Point mutations in a nanobody designed against a Blautia hansenii acetyltransferase

The target was a GNAT family acetyltransferase from Blautia hansenii, or possibly one domain of it, with the sequence: MRLKKKDKIFYLRKLPKQDINEVLRLTVRTVEEDYFVGIEEKEQHAFLFHYSDIGKIVFITYGEALERK

The starting nanobody, numbered sequentially like the target rather than by an antibody scheme, was: QVQLVESGGGVVQTGDSLMLSCTVSGHTSSIYNMGWFRQTPRKQREFVAAISARYGNAIYGNSVKGRFTVSRDNAKNMVYLRMNSLKPEDTAVYFCAVGVNQRGVFSGAKDYNYWGQGTQVTVSS

Computed backbone of the complex, before any changes:
């Protein structure tokens, strides 16, 4: 699987101390050899991930993210 | 518990450079995200820069990209913000923040669990 600019990805945002457990919709902005950056659609915050984060906190489909919620 | 103390703020002139430091202490083994935010009295907190504690990769706010550099020293539990080419609009209280138990590097304030008290940076024309 290879990410491209403009792909949709889903960030599972779990911050237990703040009582946050949600899935954010991101659009891929940057794809580099070691990392990628997604931009969250509502607030436009940037999120930088390693490729090893795929399947753990960032997912290719909304359903995958919900399963781990 | 994690405690953060910022230092290095002050009054400088347009075009000057300044380096902020943040000492991170306490239970630091779970820290993934180390970041800098800033705030003026009339605005929400603005993202400045953040760096991964484990990977060293960084992201920058659009208004500071190319001028500011975030870095870390994990052996000393320090995070730094080198600010170059300062402008009056960089005037703000600068906050160090860390996020725990969450992988990645994030620009959203809501992803940060512990915050310092802030250090004032004033850039005169």

All structures and all effects on binding described here were computed, and none was measured in an experiment.

The first variant carried D111G in the binder's CDR3 and underperformed in silico against its parent, the starting design. D111 had formed a salt bridge with target R13, rested against that residue and hydrogen-bonded to target Y11. Glycine has no side chain to do any of this, and the variant could not be placed on the target with confidence. The loss of a negative charge beside the arginine was a likely cause, and aspartate was kept.

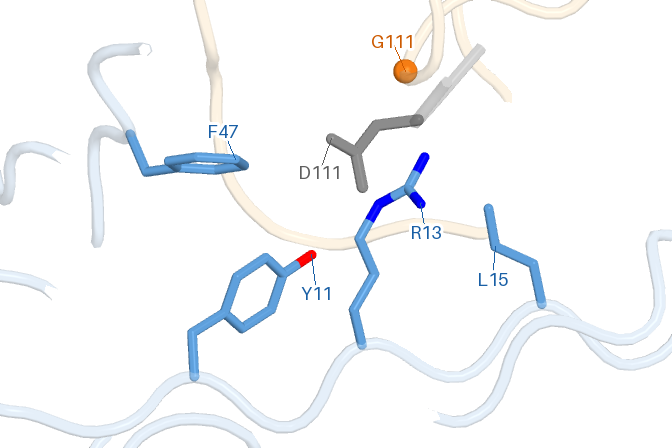
D111G near target Y11, R13, L15 and F47, with the old side chain in gray, the new one in orange and the target's residues in blue. Throughout, dashed lines are the polar contacts of just the one model drawn; the text counts only contacts that most of the models share.

F106L, also in CDR3, was predicted to weaken binding. The parent's phenylalanine lay against target Y11, F47 and F49, a cluster of aromatic strand residues, whereas the leucine variant yielded no reliable model of the complex. Leucine is hydrophobic too, but it is smaller and lacks a flat ring, so it probably could not cover this patch as fully.

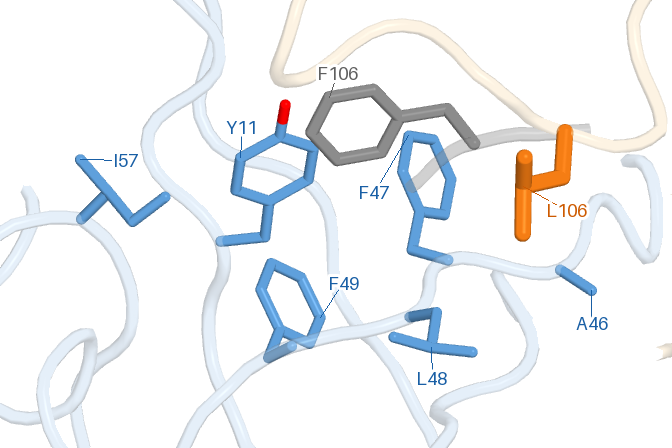
F106L among target Y11, F47, F49 and their neighbours.

The CDR3 mutation G108R was predicted to be harmful. G108 only grazed target H45, and with arginine in its place the binding mode became uncertain. A long, positively charged side chain may have been hard to accommodate so close to the target surface, particularly with the target's own R13 nearby.

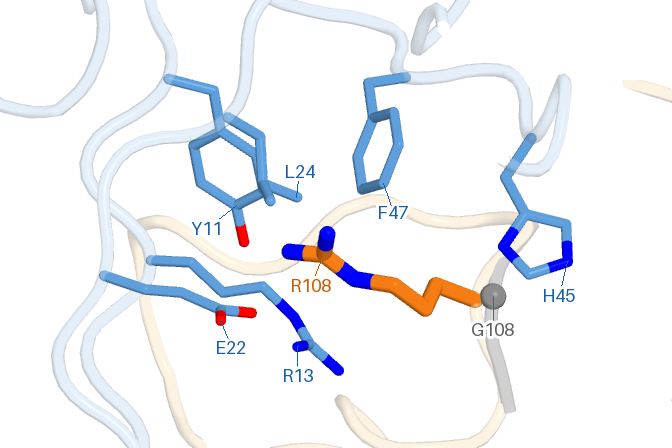
G108R, overlaid on the parent's pose, with target residues including R13, H45 and F47.

In CDR2, the I59Y variant underperformed its parent in silico. I59 made nonpolar contact with A46 and L48, which project from the same face of a target strand. No dependable pose emerged for the tyrosine, which suggested that a large ring with a polar tip suited this spot less well than a compact aliphatic side chain.

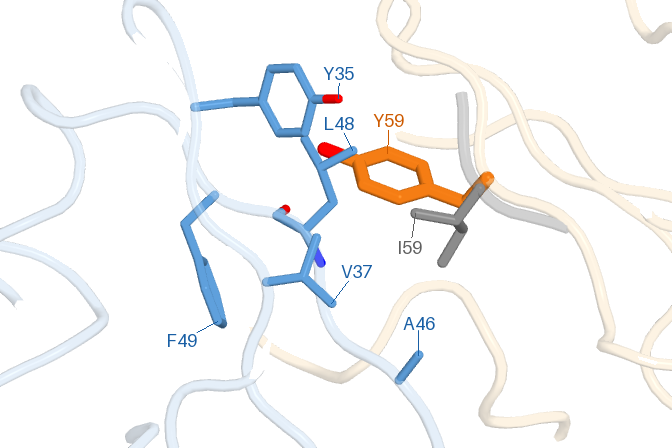
I59Y, overlaid on the parent's pose, near target Y35, A46 and L48.

Weaker binding was predicted for S107A in CDR3. S107 touched target A46 and hydrogen-bonded to its backbone through both its own main chain and its side chain. Alanine could in principle keep the main-chain bond, yet the variant did not settle into a convincing complex. Since the two residues differ only by a hydroxyl, that group appeared to help fasten the loop to the target strand.

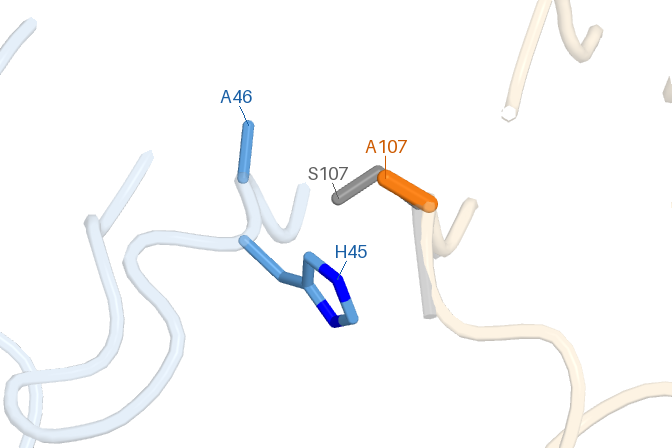
S107A beside target H45 and A46.

At the same position, S107L was predicted to be harmful, and its placement on the target was again unclear. Leucine offered more nonpolar surface to target A46, but it could not replace the serine's side-chain hydrogen bond, and its bulk may have crowded the paired backbones. The missing hydroxyl was the simplest explanation for both results, and S107 remained.

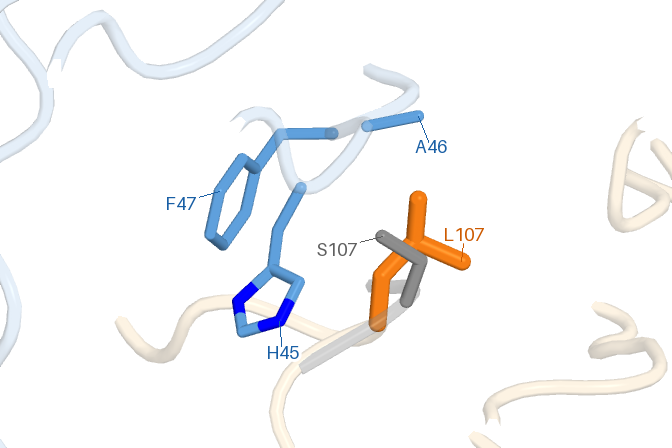
R-group change S107L, overlaid on the parent's pose, next to target H45, A46 and F47.

R103P, in CDR3, was predicted to strengthen binding greatly. The arginine had hydrogen-bonded to target S52 and formed a salt bridge with target D53, but it also sat near the like charge of target K56. Proline gave up these polar interactions and nestled against D53 and the loop residue I57. Elsewhere in the binder, Q102 traded its packing against target Y11 for contact with I57, and D111 lost its hydrogen bond to Y11. Relief of charge repulsion may have contributed, as may the ring's restriction of the backbone, which can hold a loop in a shape that fits its partner. This variant became the parent.

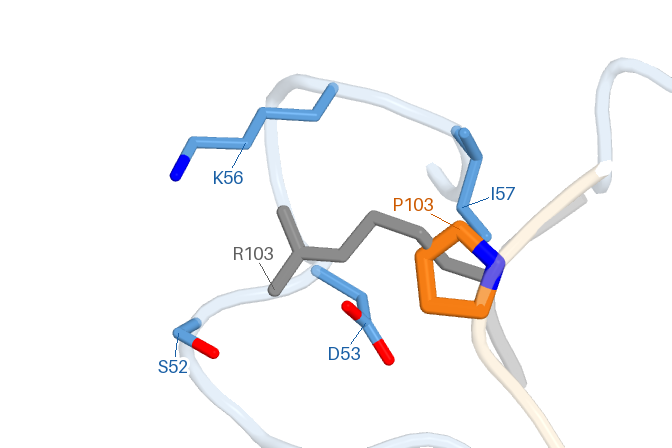
R103P with target S52, D53, K56 and I57.

Adding Q102A at the adjacent position gave a variant that outperformed the new parent in silico by a wide margin. The glutamine had hydrogen-bonded to target Y11 and to the backbone of target L12, and had leaned on K14 and I57. Alanine merely brushed Y11 and I57, so the residue's own contacts did not explain the gain. One possibility was that a smaller side chain let the rest of CDR3 sit more comfortably on the target. Q102A was carried forward together with R103P.

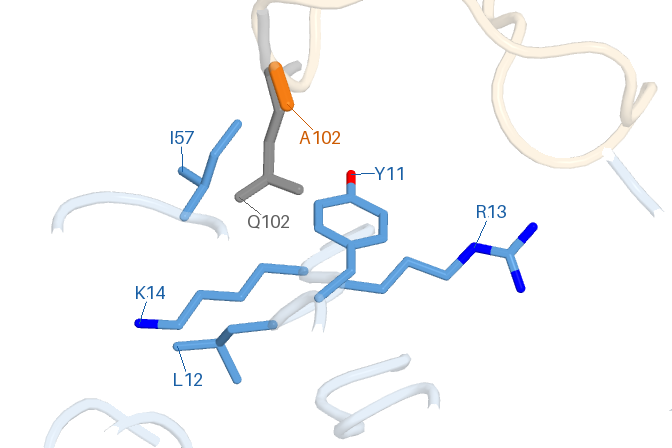
Q102A near target Y11, L12, K14 and I57.

The CDR2 mutation A58L was predicted to be very harmful. A58 had only a marginal contact with target L48, and the leucine variant produced no trustworthy pose. So slight a contact could not account for the size of the effect. The larger side chain may instead have disturbed the binder's own loop, in which the flanking N57 and I59 both bore on L48.

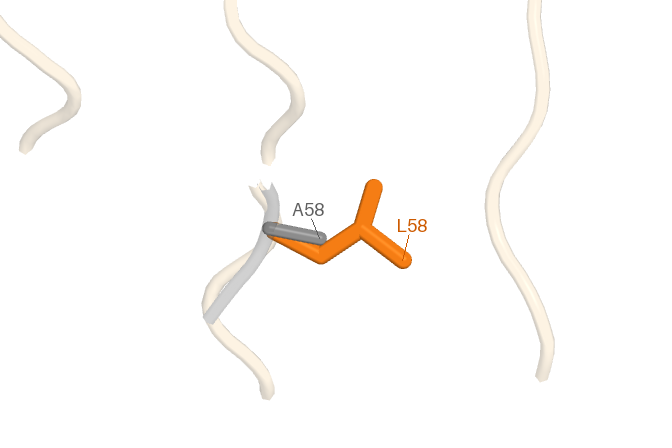
A58L in the binder, with no target residue close enough to be drawn.

With Y55F, also in CDR2, binding was predicted to weaken sharply. Phenylalanine lay against target H50 just as tyrosine had, although at a distance binder K110 lost its contact with target I20. Only a hydroxyl had been removed, and that group had shown no hydrogen bond to the target. It evidently mattered to the prediction, but the local contacts did not reveal why.

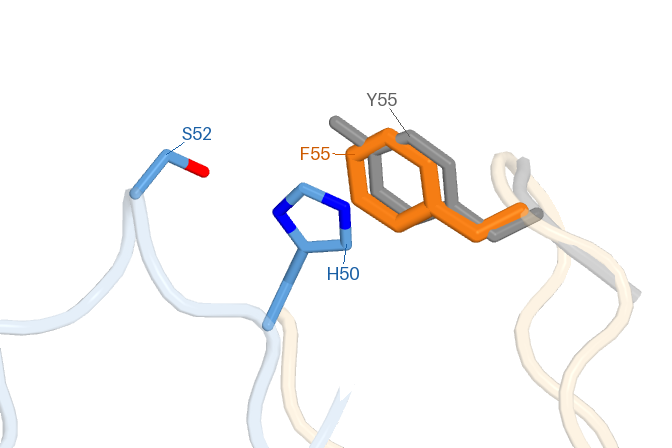
Y55F beside target H50 and S52.

The P103M variant underperformed badly in silico. In the parent, P103 rested on target I57, while with methionine the complex could no longer be modelled with confidence. Methionine is well able to make nonpolar contact with an isoleucine, so hydrophobicity alone seemed insufficient here. The compact shape of proline, or its constraint on the backbone, was more probably what counted.

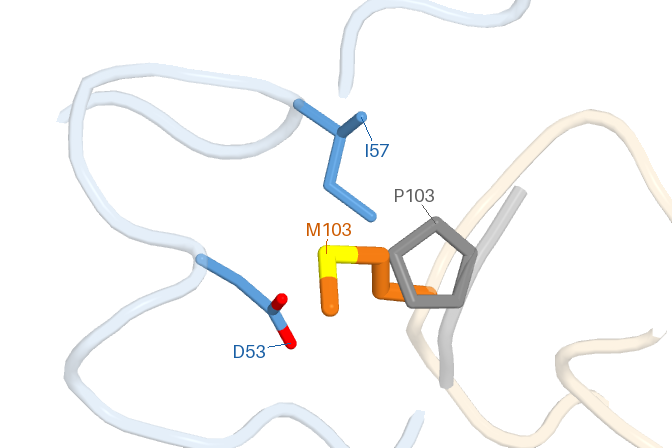
P103M near target D53 and I57.

P103K was likewise predicted to weaken binding severely. Lysine removed the ring that lay on target I57 and restored a positive charge that might have paired with target D53, but no credible pose resulted. Arginine, methionine and lysine had now each fared worse than proline. All are long and flexible, and methionine is uncharged, which pointed to shape and rigidity more than to charge.

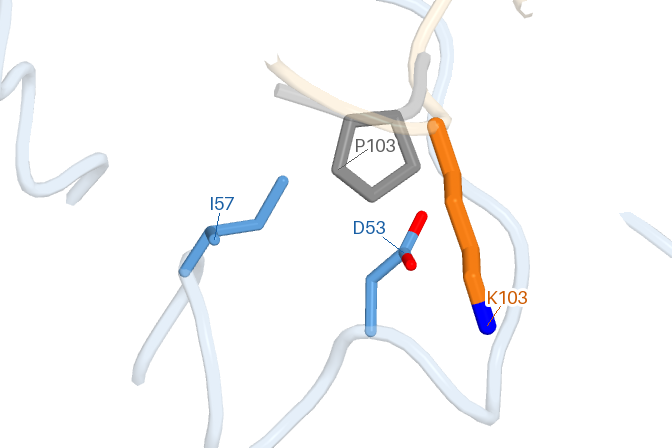
P103K near target D53 and I57.

Back in CDR2, I59T was predicted to do considerable harm. Threonine is branched like isoleucine but is shorter and carries a hydroxyl, making it a poorer partner for the nonpolar target residues A46 and L48. The variant's position on the target was left unresolved. Taken with I59Y, this implied a need for a fully hydrophobic side chain of about the size of isoleucine.

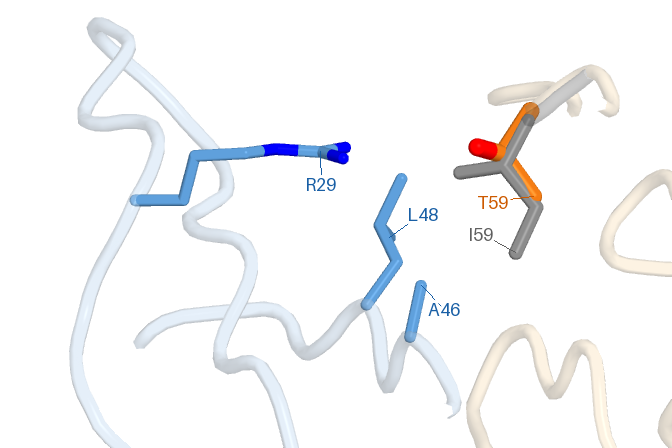
I59T, overlaid on the parent's pose, with target R29, A46 and L48.

A large drop in binding strength was predicted for Y55P. The tyrosine ring had lain against target H50, whereas proline kept no consistent contact with the target. Its short side chain probably could not reach the histidine, and its restricted backbone may also have altered CDR2. The benefit of proline in CDR3 did not transfer to this site.

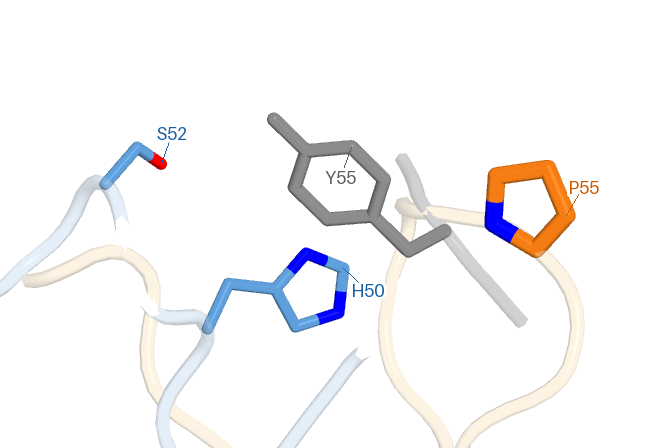
Y55P with target H50 and S52.

The Y55Q variant also underperformed the parent heavily in silico. Glutamine preserved the contact with target H50 and even added a hydrogen bond to it, but this did not make up for the tyrosine. Neither an aromatic ring alone nor a polar group alone had sufficed. The position seemed to favor the two in combination, and Y55 was retained.

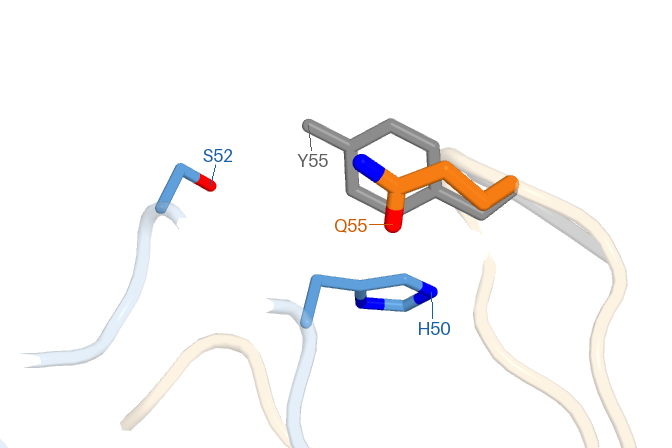
Y55Q next to target H50 and S52.

In CDR3, K110Y was predicted to be strongly harmful. K110 lay near the like charge of target R13, but it also packed against target L15 and I20, and its backbone hydrogen-bonded to target Q18. Tyrosine removed the possible repulsion, yet the variant had no well-defined binding mode. The slender, flexible hydrocarbon stem of lysine may have fitted against these aliphatic residues in a way that a rigid ring could not.

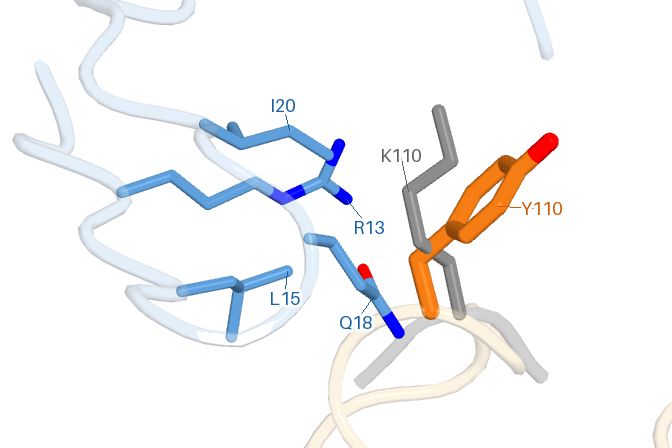
K110Y among target R13, L15, Q18 and I20.

The neighbouring mutation D111Y was predicted to weaken binding substantially. Tyrosine exchanged the salt bridge with target R13 for packing against R13, H45 and F47. Binder K110 shifted as well, gaining a salt bridge with target E43 but losing its contacts with L15, Q18 and I20. The new interactions apparently did not repay the old ones. As with D111G, the result was consistent with a preference for an acidic residue opposite R13.

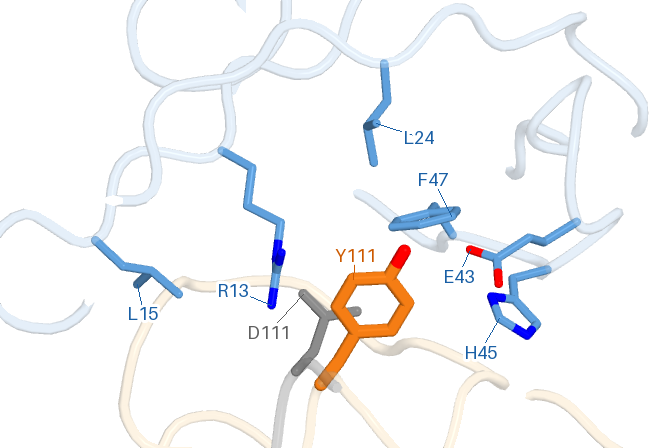
D111Y with target residues including R13, E43, H45 and F47.

The S52H variant, mutated in the binder's CDR2, outperformed its parent in silico. The serine had made no persistent contact with the target, while histidine reached just far enough to skim target L48 and H50. Such light contact explained the gain only in part. The ring may have filled space at the edge of the interface or supported the nearby CDR2 residues. This variant became the parent, now carrying S52H, Q102A and R103P.

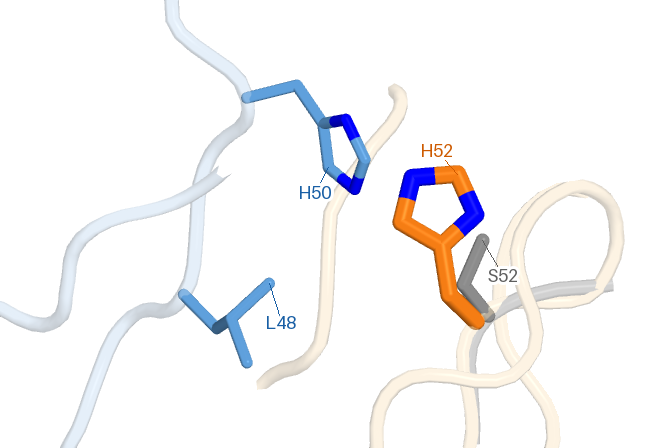
Binder mutation S52H near target L48 and H50.

G108S in CDR3 was predicted to be harmless, with about the same outcome as its parent. Where glycine had scarcely met target H45, serine packed against it and hydrogen-bonded to target R13. These additions brought no net gain, perhaps because they were offset by the cost of stripping water from polar groups. The position thus tolerated a small neutral side chain, though it had not tolerated arginine. The mutation was not adopted.

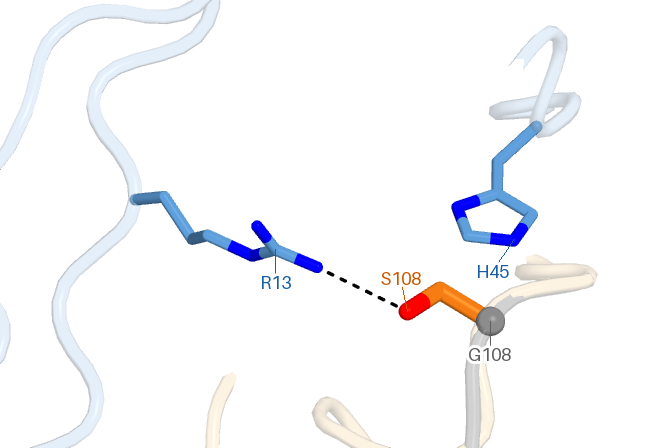
G108S beside target R13 and H45.

The best design overall combined S52H, Q102A and R103P. It had a confidently modelled interface and was predicted to bind far more strongly than the starting nanobody.

Its sequence was: QVQLVESGGGVVQTGDSLMLSCTVSGHTSSIYNMGWFRQTPRKQREFVAAIHARYGNAIYGNSVKGRFTVSRDNAKNMVYLRMNSLKPEDTAVYFCAVGVNAPGVFSGAKDYNYWGQGTQVTVSS

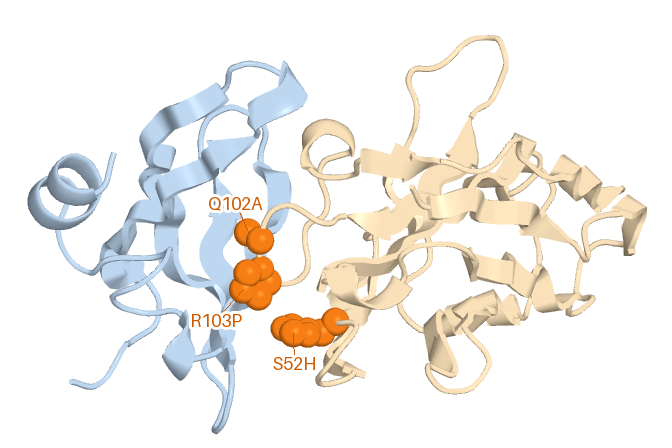
The whole final complex, with the target in pale blue, the binder in pale orange and the side chains that differ from the start as orange spheres.

The predictions favored a binder built along the target strand running from H45 to H50. Binder V105 and S107 paired with the backbone of target L48 and A46, with serine preferred at 107, and the aromatic ring of F106 covered target F47 and F49. From CDR2, the aliphatic I59 lay on target A46 and L48, while Y55, best left as tyrosine, lay on H50. Binder N57, which was never varied, touched target Y35 and L48 and hydrogen-bonded to H50, and histidine was favored over serine at binder position 52. Around this core, the models preferred an acidic D111 opposite target R13, the flexible K110 along target L15 and I20, a rigid P103 against target I57, and a small residue at binder position 102.

The same predictions argued against bulky side chains at binder positions 58, 107 and 108, long flexible ones at 103, and tyrosine at 59, 110 or 111. They also disfavored shrinking the hydrophobic side chains at 59 and 106, or removing the hydroxyls at 55 and 107. Extra hydrogen bonds and salt bridges were no guarantee of stronger predicted binding, and the largest gains came from replacing long polar CDR3 side chains with compact nonpolar ones.